Single-residue variants of a minibinder against a Bacillaceae DUF2529 domain-containing protein

Target, a DUF2529 domain-containing protein from Bacillaceae: MSKIFTTQLIGRLQKISEQELDIEDAARLLAQALVGEGSIYIFGENDLRSVFLEAKYGQEPLQRVQEWTGDTFEQLSTADRVLIFSRNIANEQVVVLAKKLRSLQVPFVVVGSISVKDVNPVENLADVCINLHIDTGLVPDERGGRTMYPHAIAALYVYHSLKFRIDEIMEDYAFGS

Starting design, a 78-residue minibinder: MSEERRARRRAAAKRFERFVRYWRRLIRDHPKLSPEDREKLDEIYERAKDDGLTMEERLALHFQLYQVKRDLRRAIAA

Computed backbone of the complex, before any changes:
């Protein structure tokens, strides 16, 4: 079981990492808040709030990070950037948040899973979408179903990928000017 | 300026040029991209080739690229 899960998880992380252009685009977009006067707001669906905790309280915190619960919009300005984590990009809550952020002209990134055969309802709303590639359990169970849904691991992988690039961008800015 | 700092700036410049080149290739000829934004995209790419740009200048160019991509998304949605 654990070897199968490890192999499947590695495969998903590799698929995530192949989205190099989108990851770089997102990191550069988020860094614009830090170059300017804005903050990076992180929304995490349920257990994906763990990304905000890593960003705020982890070993290498992201500067000017705020948790966003998705229920207050008056604190957001066009200098801010929003990073949304959800298990499913097509989730109704994600669509509602995306529509409102677009109307407020606050740039944002959506991270979550969507099957390649599904229509992405926020494709034309979000500035960047990054797919977690976890649209089913990674391991068969004994009843013909699926188990092991490591969205939180995959979400943190995306976060660290973004953080690495953001830090590189911010370091270059500090030394290049 | 240290050798390390110059090397990092050159590496950052190459990554940024490649990033802009790929986005230009993906969207430049889209039928819904306005002629004005197509010209802006070409100008962004020409500026991205300059390996002497500061990071601040590259971030500003990326913001301009973001605006082109946003305009295209709105045109597709219309």
């Amino acid at each position: 079981m654990s070897k199968i899960f490890t192999t499947q998880l590695i495969g998903r992380l590799q698929k995530i990492s192949e989205q190099e252009l989108d990851i770089e685009d997102a990191a550069r977009l988020l860094a614009q808040a830090l170059v300017g006067e804005g903050s990076i707001y992180i929304f995490g669906e349920n257990d994906l709030r763990s990304v905000f905790l890593e960003a705020k309280y982890g070993q290498e915190p992201l500067q000017r990070v705020q948790e966003w619960t998705g229920d207050t919009f008056e604190q957001l300005s066009t200098a801010d950037r929003v990073l949304i984590f959800s298990r499913n990009i097509a989730n109704e809550q994600v669509v509602v948040l995306a529509k409102k952020l677009r109307s407020l002209q606050v740039p944002f990134v959506v991270v979550g899973s969507i099957s390649v055969k599904d229509v992405n309802p926020v494709e034309n709303l979000a500035d960047v979408c990054i797919n977690l590639h976890i649209d089913t359990g990674l391991v068969p169970d004994e009843r013909g179903g699926r188990t092991m849904y490591p969205h939180a691991i995959a979400a943190l992988y995306v976060y660290h990928s973004l953080k690495f690039r953001i830090d590189e961008i911010m370091e270059d800015y500090a030394f290049g000017s | 300026m240290s050798e390390e700092r110059r090397a990092r700036r050159r590496a950052a410049a190459k990554r940024f040029e490649r990033f802009v080149r790929y986005w230009r290739r993906l969207i430049r000829d889209h039928p819904k991209l306005s002629p004005e934004d197509r010209e802006k995209l070409d100008e962004i790419y020409e500026r991205a080739k300059d390996d002497g740009l500061t990071m601040e200048e590259r971030l500003a160019l990326h913001f301009q690229l973001y605006q082109v991509k946003r305009d295209l998304r709105r045109a597709i949605a219309a």

The site was formed mainly by two helical stretches of the target. One ran from L21 to V35 and mixed hydrophobic side chains with the charged E24, D25 and R28. The other carried the acidic E168, E171 and D172 beside I169, Y173 and F175. Loop residues around D127 lay alongside, and the binder faced this surface with helices 1 and 3.

All structures and effects described here were computed by structure prediction, and binding was never measured. Each variant was made from, and compared with, the best design up to that point, called the reference.

F19D changed a phenylalanine in binder helix 1 that lay against target L21, E24, D25 and R28. The variant was a far poorer predicted binder than the starting design and could not be placed reliably on the target. Aspartate probably both removed a broad packing surface and brought a negative charge close to target E24 and D25.

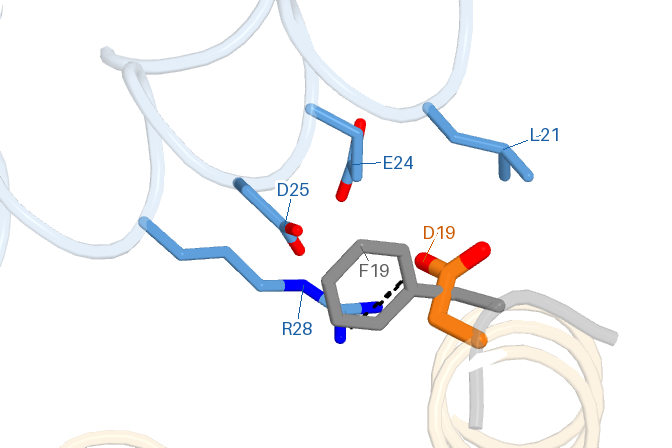
F19D with target L21, E24, D25 and R28, showing the old side chain in gray, the new one in orange and target residues in blue. Here and below, any dashes link polar atoms that lie close in one sampled model; the text counts only contacts that most of the models share.

R8M replaced a helix 1 arginine that formed a salt bridge with target E171 and rested on F175. The predicted effect was neutral, and the change was not kept. Methionine lost the salt bridge but still touched target F175, whose backbone gained a hydrogen bond from binder R9, perhaps offsetting the loss.

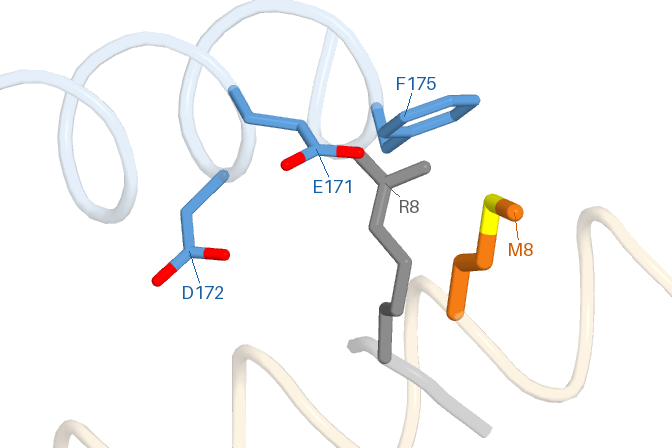
R8M beside target E171, D172 and F175.

In helix 3, L59F altered a leucine that contacted target Y173. This variant was a better predicted binder and became the reference. Phenylalanine kept that contact and also reached target Q32, V35 and I169, suggesting that it filled a largely hydrophobic patch between the two helical stretches more completely.

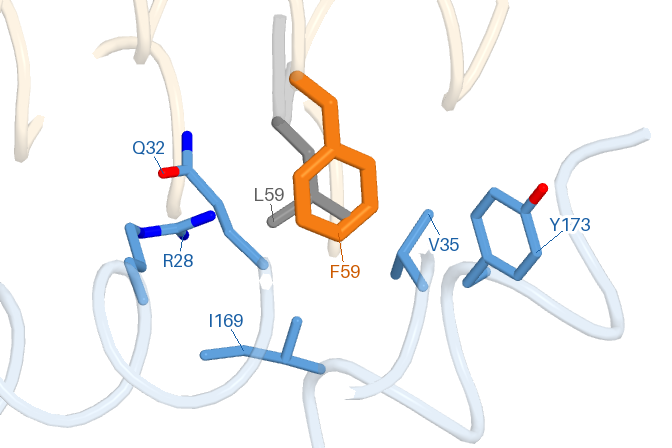
L59F among target R28, Q32, V35, I169 and Y173.

R15V removed a helix 1 arginine that lay along target E168 and formed salt bridges with E168 and D172. The predicted effect was strongly negative. No dependable binding arrangement emerged, probably because a short, uncharged valine could neither reach nor complement this acidic patch.

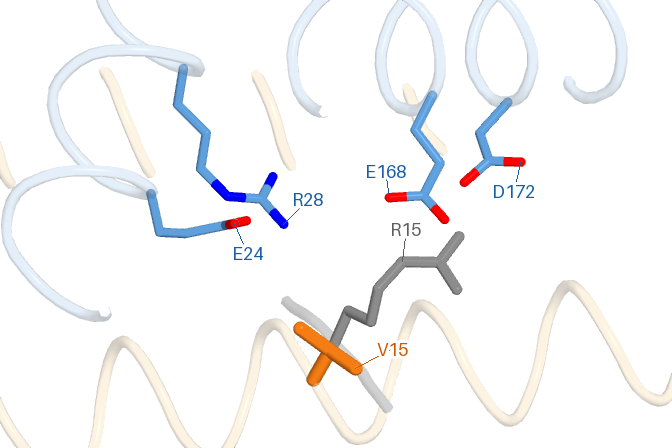
R15V with target E24, R28, E168 and D172.

Binder F16, also in helix 1, only grazed target R28, and F16R made it an arginine. The result was a much poorer predicted binder whose position on the target was uncertain. So slight a contact did not explain the loss by itself, but the new charge may have repelled target R28, or the ring may have supported the binder's own fold.

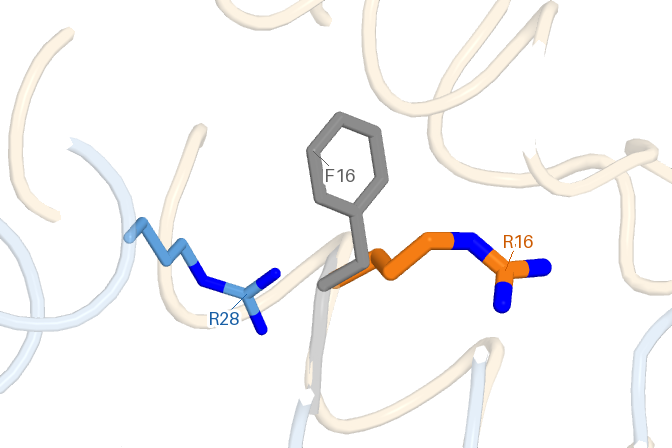
F16R near target R28, with the variant superimposed on the reference pose.

A12K lengthened a small helix 1 residue that sat against target D172. Its predicted effect was negative. Lysine formed a salt bridge with D172, but binder R15 lost its own bridge to that residue and its packing against target E168, while binder R8 came away from target F175. The lysine appeared to compete with an existing interaction and unsettle its neighbors.

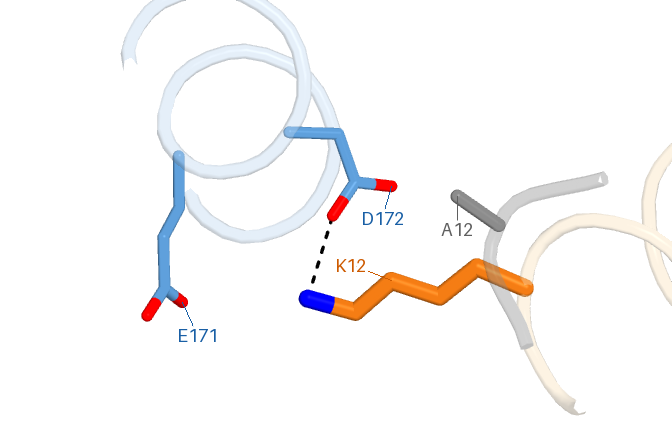
A12K beside target E171 and D172.

F19V put a smaller hydrophobic side chain in place of the binder ring that covered target L21, E24, D25 and R28. The variant was a poorer predicted binder. Valine reached only E24 and D25, and other helix 1 contacts shifted away from target E168, D172 and F175 toward E24 and R28. Hydrophobic character alone apparently did not make up for the lost bulk.

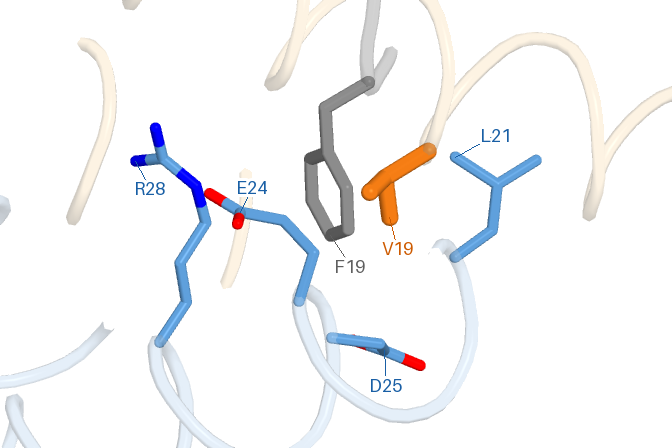
F19V against target L21, E24, D25 and R28.

K69H changed the helix 3 lysine that formed a salt bridge with target D25. A large negative predicted effect followed, and the complex could not be modelled with confidence. Histidine is shorter and mostly uncharged at neutral pH, so it probably could not sustain the ion pair.

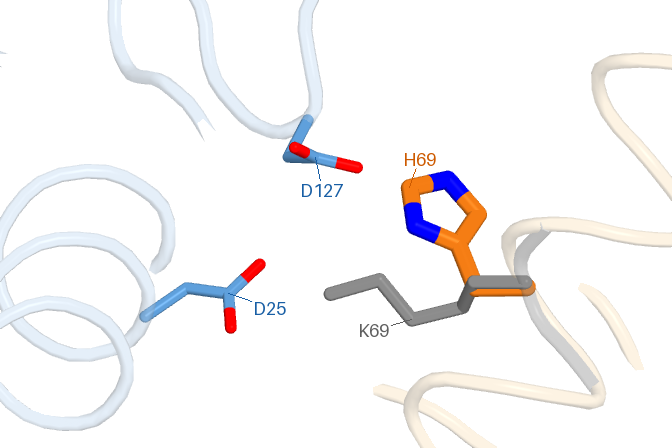
K69H with target D25 and D127, the variant being overlaid on the reference pose.

F19A cut the binder side chain facing target L21, E24, D25 and R28 down to a methyl group. This was a far poorer predicted binder, with no well-defined placement. Since valine had cost less than either alanine or aspartate, position 19 seemed to depend on how much nonpolar surface it offered. The reference still carried L59F alone.

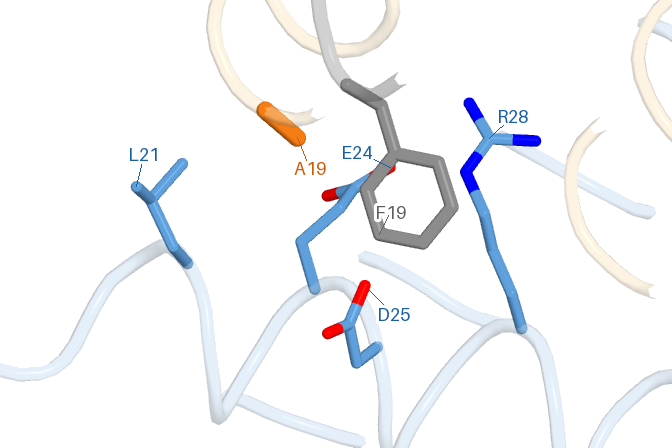
F19A facing target L21, E24, D25 and R28.

F59I substituted a branched aliphatic residue for the binder phenylalanine that touched target Q32, V35, I169 and Y173. Predicted binding was essentially unchanged, and F59 was retained. Isoleucine contacted target V35 and Y173. A ring therefore seemed unnecessary here, and reaching V35, which the original leucine had not done, may have mattered more.

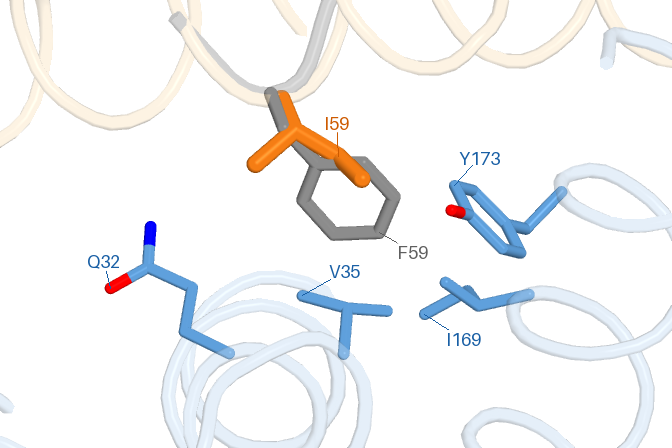
F59I among target Q32, V35, I169 and Y173.

F63G removed a helix 3 side chain that made only marginal contact with target Q32. The variant was neither a better nor a poorer predicted binder and was set aside. Glycine had no consistent target contact, and binder Y66 and R73 lost their packing against target P107 and N124, respectively. The ring apparently contributed little to the interface.

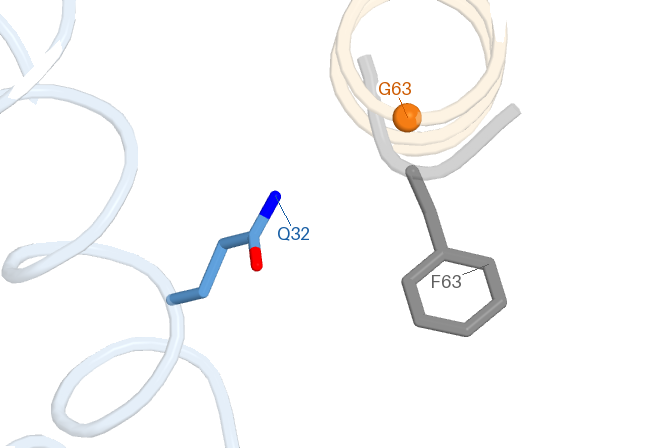
F63G near target Q32.

Y22E introduced an acidic residue in helix 1 where tyrosine had leaned on target L21. The predicted effect was large and positive, making L59F+Y22E the reference. Glutamate still touched L21 and gained no new partner, while binder M55 lost contact with target G176, so the contacts did not explain the gain. One possibility is that glutamate stabilized the binder's arginine-rich first helix.

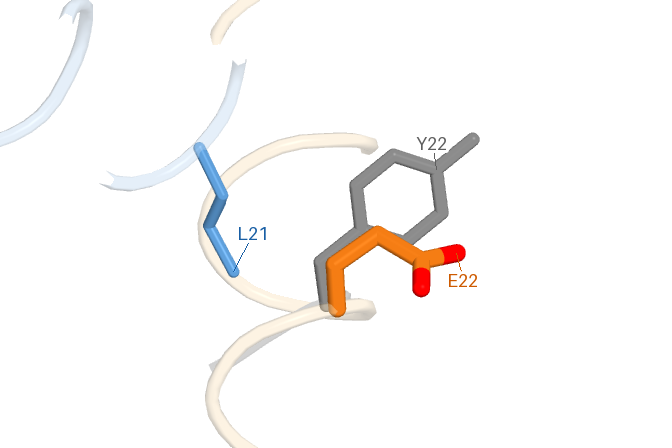
Y22E beside target L21.

Y66L replaced a helix 3 tyrosine that, in the reference, lay against target D127. It gave a better predicted binder and was carried forward. Leucine only brushed target D25, L29 and D127. Elsewhere, binder R5 gained a hydrogen bond to the backbone of target F175, and binder F16 and H62 settled against target R28 and D25, respectively. Binder F19 lost contact with target L21, and binder F59 lost its packing against target A31 and a backbone hydrogen bond to Q32. The smaller side chain may have allowed the helices to seat more favorably overall.

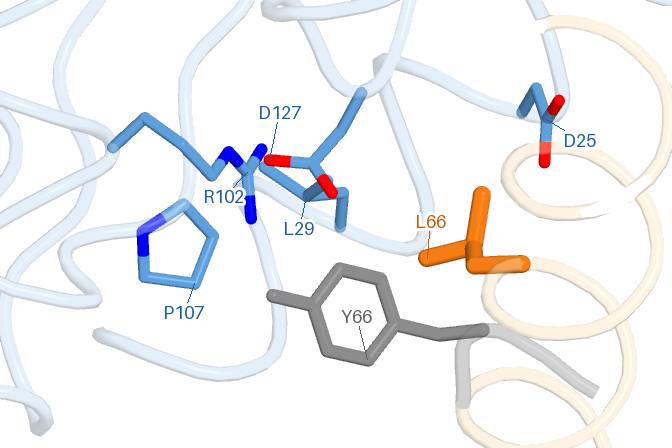
Y66L with target D25, L29, R102, P107 and D127.

M55W enlarged a helix 3 residue that rested on target D172 and Y173. The predicted effect was negligible, so methionine stayed. Tryptophan additionally reached target I169, and binder R8 gained contacts with target E171 and D172. However, binder F59 lost its contact with I169 and binder E56 its hydrogen bond to target Y173, so the gains and losses plausibly cancelled.

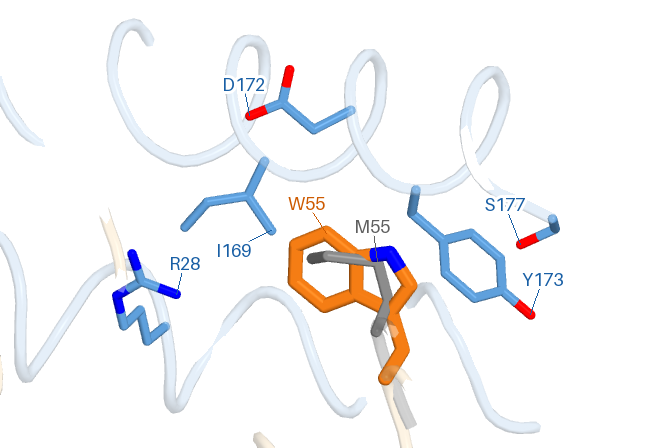
M55W with target R28, I169, D172, Y173 and S177.

R74N changed an arginine near the end of helix 3 that scarcely reached target N124. The variant was about as good a predicted binder as the reference and was not adopted. Asparagine packed against N124, but this peripheral contact seemed to add little.

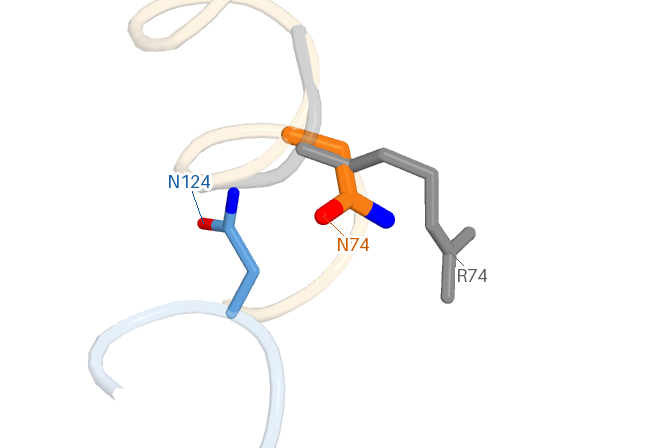
R74N beside target N124.

The best design overall was L59F+Y22E+Y66L, a far better predicted binder than the starting design, with a confidently modelled interface.

Its sequence was: MSEERRARRRAAAKRFERFVREWRRLIRDHPKLSPEDREKLDEIYERAKDDGLTMEERFALHFQLLQVKRDLRRAIAA

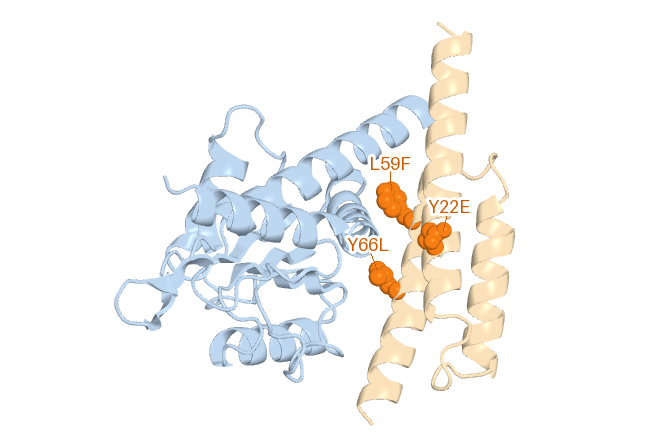
The final complex, with the target in pale blue, the binder in pale orange and the changed binder side chains E22, F59 and L66 as orange spheres.

The predictions favored a binder that combined hydrophobic packing with long, positively charged side chains directed at the target's acidic residues. A large nonpolar side chain at binder position 19, best supplied by phenylalanine among those tried, covered target E24, D25 and R28. Phenylalanine or isoleucine at position 59 reached the patch around target V35. Binder R15 paired with target E168 and D172, and binder K69 with target D25. Phenylalanine was preferred to arginine at binder position 16, glutamate to tyrosine at 22 and leucine to tyrosine at 66, possibly for indirect reasons, while positions 8, 55, 63 and 74 tolerated the changes tried. The predictions disfavored a small or acidic residue at binder position 19, loss of the long cationic side chain at 15 or 69, and added positive charge at 12, where binder R15 already engaged target D172, or at 16, beside target R28.